# Shaping an antibody against dephospho-CoA kinase

The target is the GTP-dependent dephospho-CoA kinase of Pyrobaculum arsenaticum: MTCYKLSRRRDLFAFPYPLTVWRDPPRSVEVVRDFVESYDIRHIYTVGDVVTRNFLEYGLAPTSVAVDEKTRRGIKVEGLGLYKRVIRVNNPPGYITEEAWAAVEEAVEGGVLIKVDGEEDMLSLAFIKLAPPRSVVAYGHYLGALVAIPVDWYRDSILRLFNYLEQCQQKA

The starting antibody Fv, numbered sequentially along each chain: VH: EVQLLESGGDLVQPGGSLRLSCAASGFTFSSYAMSWVRQAPGKGLEWVSAISGSGGRTNYADSVKGRFTISRDNSQNTLYLQMNSLRVEDTAVYICAKEWMYWYGYFDYWGQGTLVTVSS VL: DIQMTQSPSSLSASVGDRVTITCRASQGISSWLAWFQQKPGKAPKSLIYAASKLEDKVPTQFSGSGSGTDFTLTISSLQPEDFATYYCQQYYDYPYTFGGGTKVEIK

Here is the predicted structure of the unmutated complex.
């Protein structure tokens, strides 16, 4: 039973961790593609509507994706039919709920679209924790960059952010 | 609708060369790794080669390494297999397969194949 | 190279029978295993991915299980249209490798 909420040091969660790509698409996706191919990355996970759309549109189809579709009404993410398993979860801002965590546990196996009612951004931490070796987790930075975390190099560093989360209690 | 149409299979003598093509449609070709899989008459499936969506990475089965070259032309939505120094044991139906994701390794669509016969 | 050992190589069964096909990897491959069905003269058809997840429109008599090195395809109640050869395939790493196949004949 795993549930977390953001407690303190929100600034550390907004830090532009390596790899951070300060280029507009399609260039941002091309940089990640070059990295994925150069380092034999096998699994690509995207969190967020914009990053997911760009990866699908510019030729780097992710292994699994998480989107909320709620906050980007003018943004159409084509290609989501690729994902044969769709999981819907509730995830309030600043949380990783039990159902969101379980959804990511399934999604790291591939072929999953997680549709989030609420905010999906914290799910990037769950993906970073749970992804197999040779994975990249990509999400958007609030200043407009693309962040792509190669878990083999940075998982342990990113997992220290869990010290700034509290375990939450799920009401039955 | 995803379609994979192979061509170029023929009868050739041992030591000969042949180039296979696979025309792809119904999906963004450059977004997916592609593979060749072969099946000798009456035998099982054998993976032959794969190429990344960009064409920047290739992989080969040991049985064909050094003799076969996989390539792709993303502007023409076409996958190729150049086969050199052909042997009798290369006789098979060669099947074009699309990986589900960029590098996932699971094939969600298959062509019908093109027959290559290597005999004297 | 990851060797996939599939058994049995063939079997005969009656409509309604439970059929079990096994596949063993020479090393751990997590859950990165697929099952395909192939009928004579046809391209392979995808049945199961990630060891246990059914492809779209695959009938529910098919199920997959296992992780690591030992995997099973089960047909819970064999139907006339299930006559075919079945292959497992690991996609853990290159070179991708297939099991030798299991020919299922219906009496």

Every structure and outcome here is a computed prediction, and nothing has been measured.

## The light-chain rim and the heavy-chain loops

Does combining light Trp32Val and Tyr49Thr give the target a stronger partner than the starting design, our baseline?

Result: No, a far weaker one is predicted. Light Trp32 rests against target His43 and Pro132, while light Tyr49 only grazes the target. Losing the rings may remove useful packing, but the variant cannot be placed reliably, so its contacts are unknown.

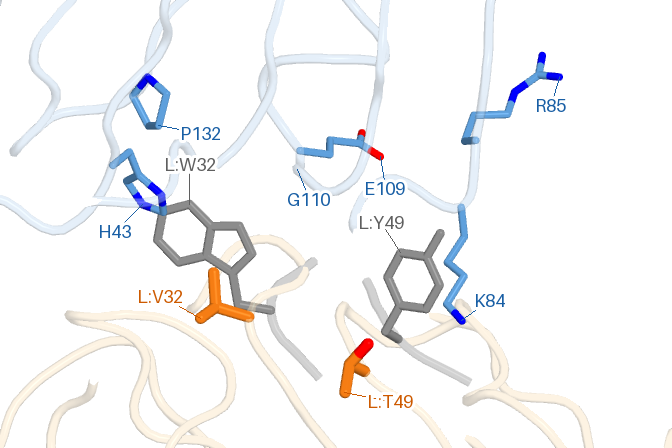
Light Trp32Val and Tyr49Thr near target His43, Lys84 and Pro132, with old side chains gray, new ones orange and target residues blue. Dashes in these pictures mark polar contacts in a single prediction; some don't hold up in repeat predictions, and the text doesn't count them.

Would heavy Ser54Arg with Tyr102Trp be expected to raise or lower binding?

Result: Probably lower it, so the baseline stays. Both original hydroxyls hydrogen-bond to target Glu37, and both bonds disappear. The tryptophan finds hydrophobic neighbours in target Val36, Ile44 and Leu60, but the arginine lies beside target Arg33, where like charges may repel.

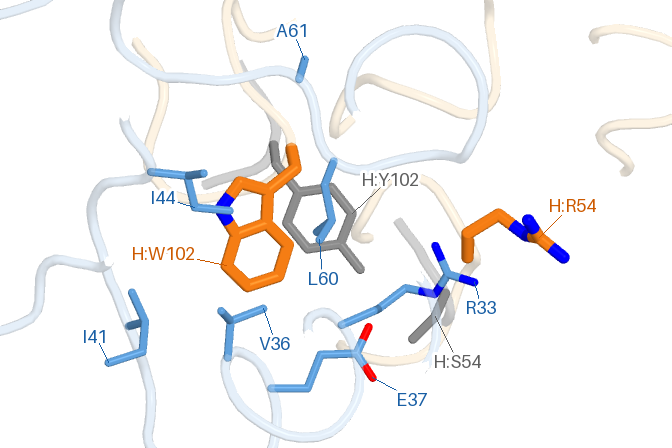
Heavy Ser54Arg and Tyr102Trp near target Arg33, Glu37 and Leu60.

Compare heavy Ala50Tyr plus Glu99Asp with the baseline: which is predicted to bind more tightly?

Result: The variant, which becomes the baseline. Neither position touches the target steadily, before or after, so direct contacts do not explain the gain. Elsewhere, light Asp56 acquires a salt bridge to target Lys84, perhaps through a small rearrangement.

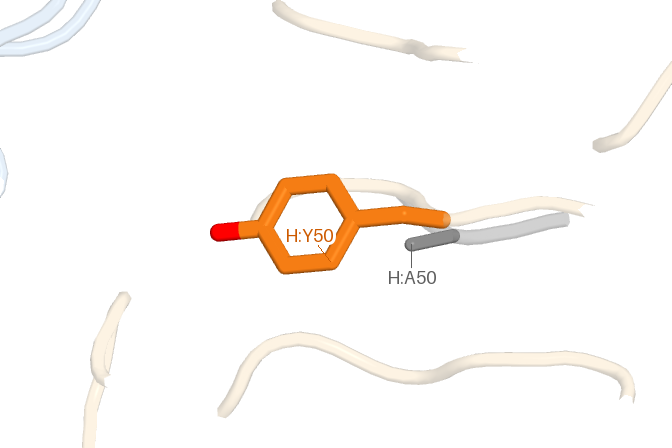
Heavy Ala50Tyr, with no target residue close enough to draw.

How would you categorise heavy Ser31Tyr with Tyr50Ala: affinity-enhancing, reducing or neutral?

Result: Enhancing, by prediction, and both are kept. Heavy Ser31 touches only target Gly59. The larger tyrosine also covers target Leu56, Ala61 and Leu82 and hydrogen-bonds to the Leu56 backbone. That nonpolar patch plausibly suits a ring, although the reversion at heavy 50 may contribute too.

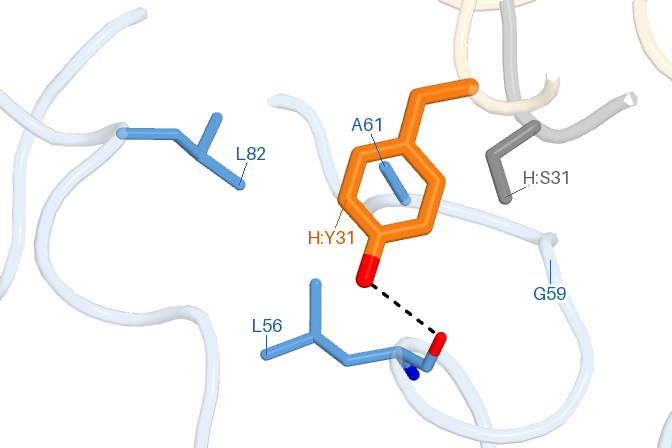
Heavy Ser31Tyr beside target Leu56, Gly59, Ala61 and Leu82.

## Around target Glu37 and Asp40

Do heavy Ser54Glu, Arg57Lys and Tyr102Gln leave affinity intact?

Result: No, predicted affinity drops steeply. All three original residues contact target Glu37, the serine and tyrosine through hydrogen bonds. Putting an acid beside an acid while removing a ring could be costly, but no dependable structure emerges to confirm this.

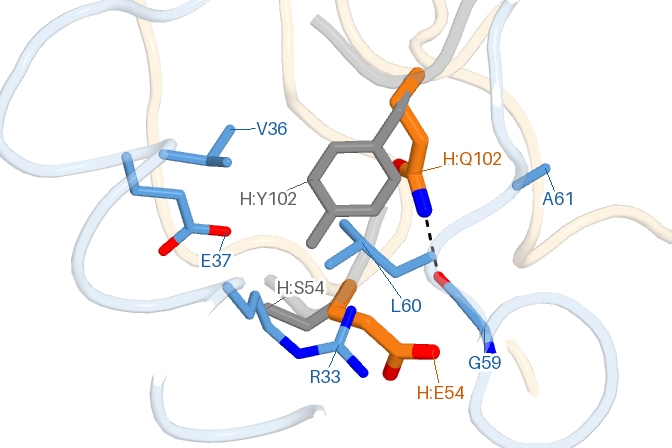
Heavy Tyr102Gln and Ser54Glu near target Arg33, Glu37 and Leu60.

Would heavy Arg57Trp with light Trp32Met make a stronger partner than the baseline?

Result: No, a much weaker one, as modelled. The new tryptophan lies against target Glu37 as the arginine does. Light Trp32 packs against target Arg42 and Arg134 in this baseline, whereas methionine hardly reaches them. A flexible chain may substitute poorly for a flat ring, though heavy Ser54 also loses its bond to target Glu37.

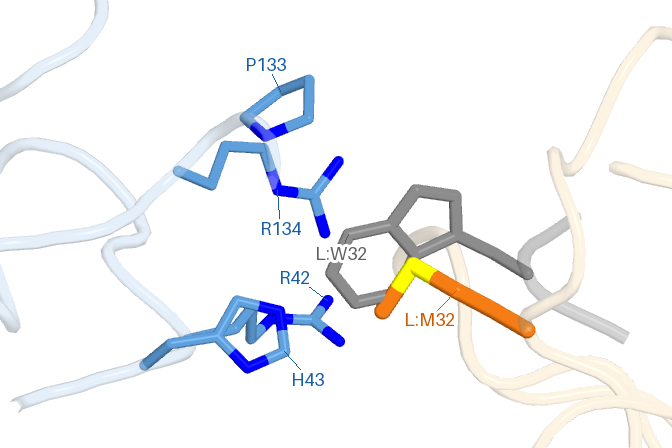
Light Trp32Met near target Arg42, His43 and Arg134.

Should heavy Ser30Asp, Tyr31Ser and Asn59Tyr raise or lower predicted binding?

Result: Neither, and the baseline stays. Heavy Tyr59 reaches target Asp40 with a hydrogen bond that asparagine does not make, while heavy Ser31 gives up the ring's broad packing. These effects may offset each other. Heavy 30 only skims target Gly59 either way.

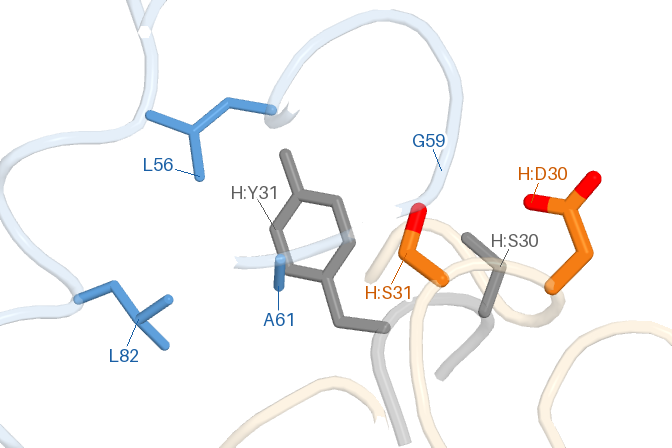
Heavy Tyr31Ser and Ser30Asp near target Leu56, Gly59 and Leu82.

Which should bind more tightly, the baseline or a variant with heavy Tyr31Ser, Gly53Pro and Asn59Tyr?

Result: The variant, by a slight predicted margin, and it is carried forward. The same exchange of packing for a bond to target Asp40 occurs, but now the antibody shifts. Proline brushes target Glu37, and the neighbouring heavy Ser54 backbone bonds to that residue. A stiffer loop might help, though proline is not tested alone.

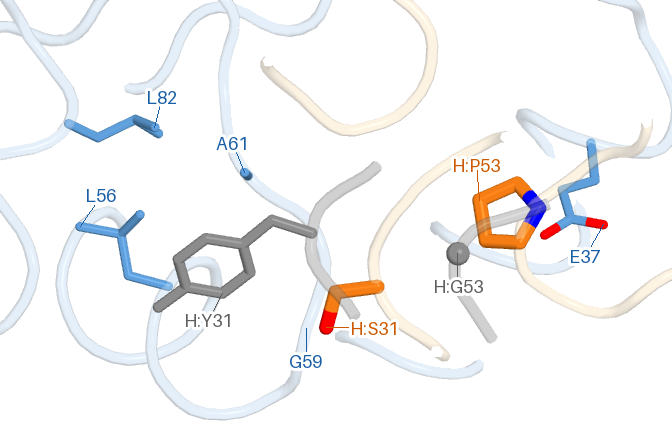
Heavy Tyr31Ser and Gly53Pro near target Glu37, Leu56 and Gly59.

## Around target Arg42 and Glu109

Does affinity survive heavy Trp103Glu together with light Trp32Phe and Lys53Ser?

Result: Yes, computed affinity is about the same, and the baseline stays. Light Phe32 keeps the packing against target His43 and Pro132 and adds Glu109, suggesting that a smaller ring suffices. Heavy Glu103 trades packing against target Arg42 for a bond through its own backbone, despite the nearby negative charge of target Asp40. Light 53 loses its bond to the target Gly110 backbone.

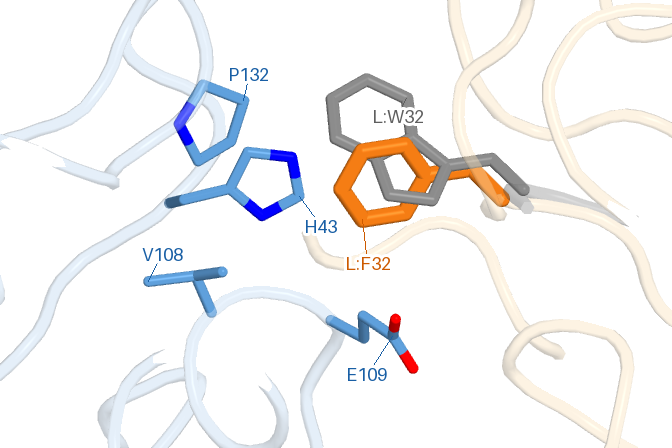
Light Trp32Phe beside target His43, Glu109 and Pro132.

Is the combination of heavy Pro53Gly, heavy Trp103Phe and light Ser30Arg affinity-enhancing, reducing or neutral?

Result: Slightly enhancing in the prediction, making a new baseline. Heavy Phe103 packs against target Glu37 as well as Arg42, and light Arg30 forms a salt bridge with target Glu109 where serine has no steady contact. Either could help. Heavy 53 gives up only a glancing touch.

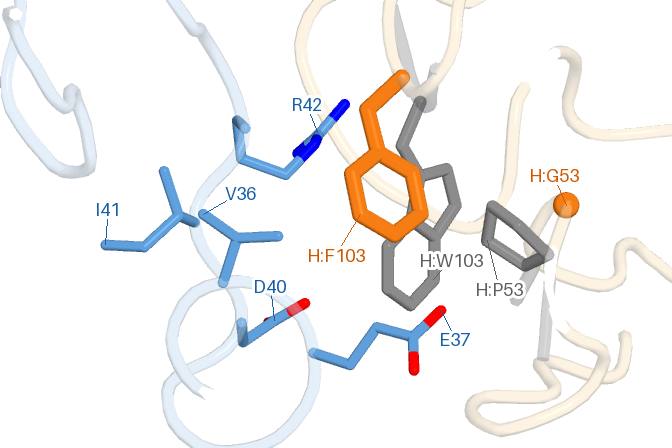
Heavy Trp103Phe and Pro53Gly near target Glu37, Asp40 and Arg42.

Do light Arg30Ser and Tyr92Trp give the target a stronger partner?

Result: No, an equivalent one is predicted, and neither is kept. The bridge from light 30 to target Glu109 goes, but light Lys53 forms one instead. Where light Tyr92 merely grazes target Arg42, tryptophan lies against target Pro132 and bonds through its backbone to Arg134, possibly adding compensation.

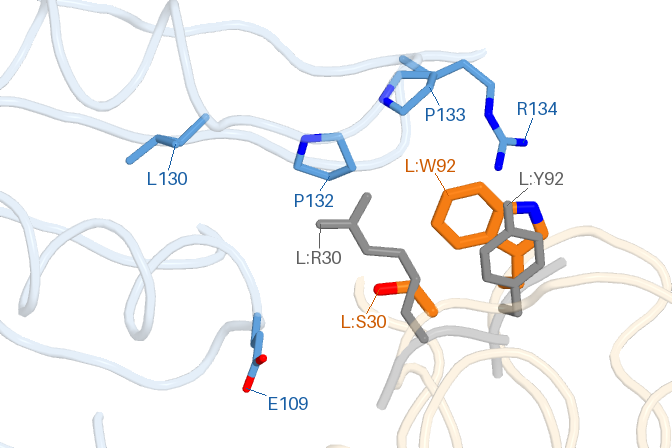
Light Tyr92Trp and Arg30Ser near target Glu109, Pro132 and Arg134.

## The target's Glu37 helix and the patch around Leu82

Would heavy Ser54Asp, heavy Gly56His and light Glu55Arg be expected to raise or lower binding?

Result: Lower it, by a lot. Heavy Asp54 replaces a hydrogen bond to target Glu37 with a negative charge close to both Asp34 and Glu37, so repulsion is a likely contributor. Light Arg55 also forfeits the salt bridge to target Lys84. Heavy 56 remains peripheral.

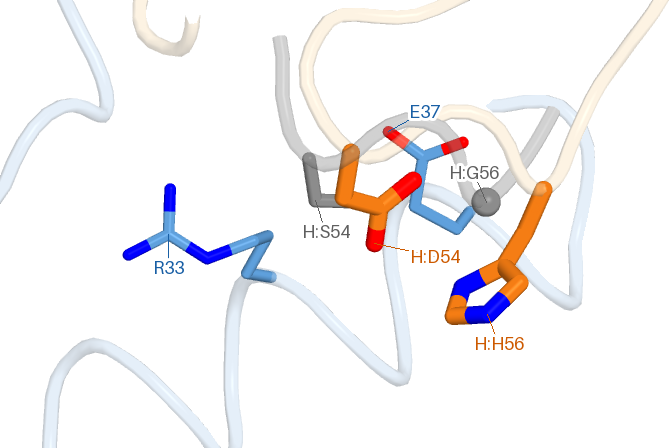
Heavy Ser54Asp and Gly56His beside target Arg33 and Glu37.

Set heavy Gly56Lys, Trp100Gly and Tyr104Thr against the baseline: which design binds more tightly?

Result: The baseline, by a wide predicted margin. Heavy Trp100 covers target Leu82, Lys84 and Gly111, heavy Tyr104 covers target Thr63 and Gly110, and each bonds to the target backbone. Their small replacements scarcely reach the surface. A new salt bridge from heavy Lys56 to target Asp34 apparently cannot compensate.

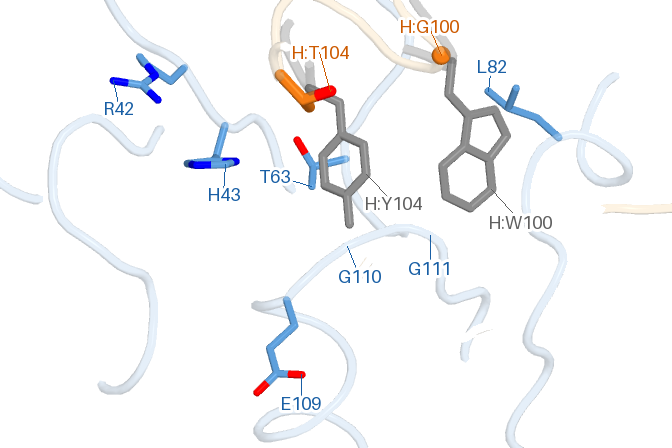
Heavy Tyr104Thr and Trp100Gly near target Thr63, Leu82 and Gly110.

Where would you place heavy Ala50Ser, heavy Met101Phe and light Tyr92Glu together: enhancing, reducing or neutral?

Result: Slightly enhancing for predicted affinity, and all three are kept. Heavy Phe101 retains methionine's contacts with target Thr63, Leu82 and Tyr83 and adds Pro62 and Gly111, perhaps filling the site better. Light Glu92 bonds through its backbone to target Arg134, while heavy Ser50 makes no steady contact. The credit cannot be assigned to any one mutation.

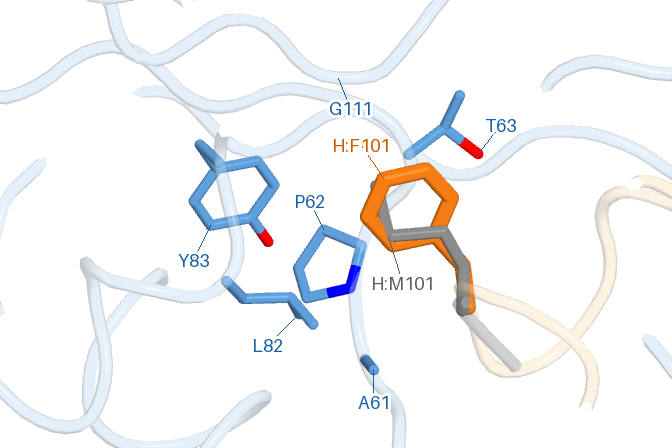
Heavy Met101Phe among target Pro62, Thr63, Leu82 and Tyr83.

Do heavy Ser50Ala and Ser54Thr leave affinity intact?

Result: Yes, modelled affinity holds, and the baseline stays. Threonine preserves the hydroxyl and its bond to target Glu37, which may be why it is tolerated. Its extra packing against target Arg33 and Glu37 brings no evident gain, and heavy 50 still lacks a steady contact.

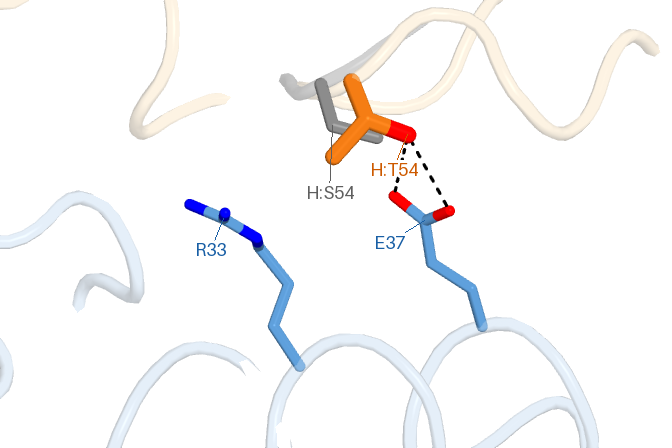
Heavy Ser54Thr beside target Arg33 and Glu37.

Does heavy Phe103Met with light Glu55Trp make a stronger partner?

Result: No, an equivalent one by prediction, so neither is adopted. Methionine loses the ring's packing against target Val36, Glu37 and Arg42 but bonds through its backbone to Arg42. Light Trp55 still touches target Lys84 without a salt bridge, suggesting that this charge pair is dispensable.

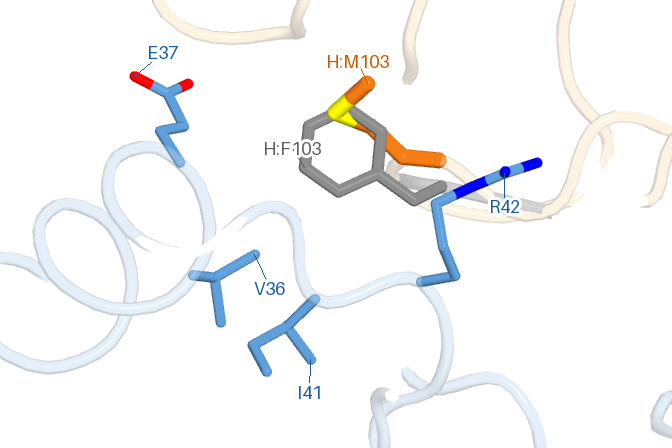
Heavy Phe103Met near target Val36, Glu37 and Arg42.

## The whole interface

The best design carries heavy Ala50Ser, Asn59Tyr, Glu99Asp, Met101Phe and Trp103Phe with light Ser30Arg and Tyr92Glu. It is predicted to bind far better than the start, with a confidently modelled interface.

Its sequence: VH: EVQLLESGGDLVQPGGSLRLSCAASGFTFSSYAMSWVRQAPGKGLEWVSSISGSGGRTYYADSVKGRFTISRDNSQNTLYLQMNSLRVEDTAVYICAKDWFYFYGYFDYWGQGTLVTVSS VL: DIQMTQSPSSLSASVGDRVTITCRASQGIRSWLAWFQQKPGKAPKSLIYAASKLEDKVPTQFSGSGSGTDFTLTISSLQPEDFATYYCQQYEDYPYTFGGGTKVEIK

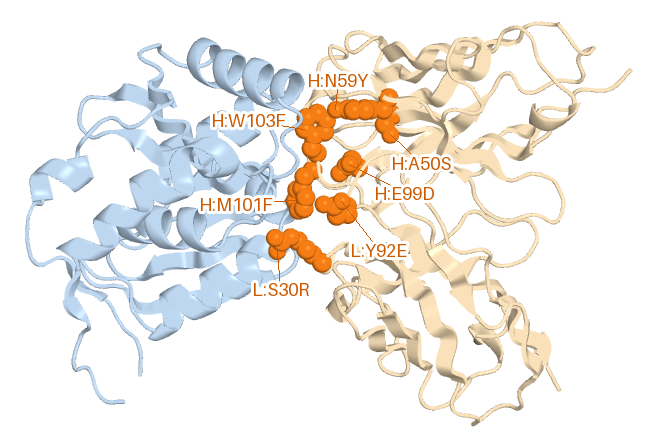
The final complex, with the target pale blue, the binder pale orange and side chains that differ from the start as orange spheres.

What does this target want from a binder? The predictions favor an aromatic heavy-chain loop: Trp100 and Phe101 against the patch around target Leu82, Tyr102 bonding to target Glu37 and the Ala61 backbone, and Tyr104 against target Thr63 and Gly110. They also favor a small hydroxyl side chain at heavy 54, joining heavy Ser52 at target Glu37, and a ring, Trp or Phe, at light 32.

Around that core, the favored design pairs heavy Tyr59 with target Asp40, light Lys53 with target Glu109, and light-chain acids with target Lys84, Arg42 and Arg134. Heavy 31, 50 and 103 accept varied side chains.

The predictions argue against acids at heavy 54, and less firmly against arginine there. They also discourage shrinking heavy Trp100 and Tyr104 together, replacing heavy Tyr102, removing the ring at light 32, and placing arginine at light 55 near target Lys84. Because these mutations all come in combinations, each warning remains an inference.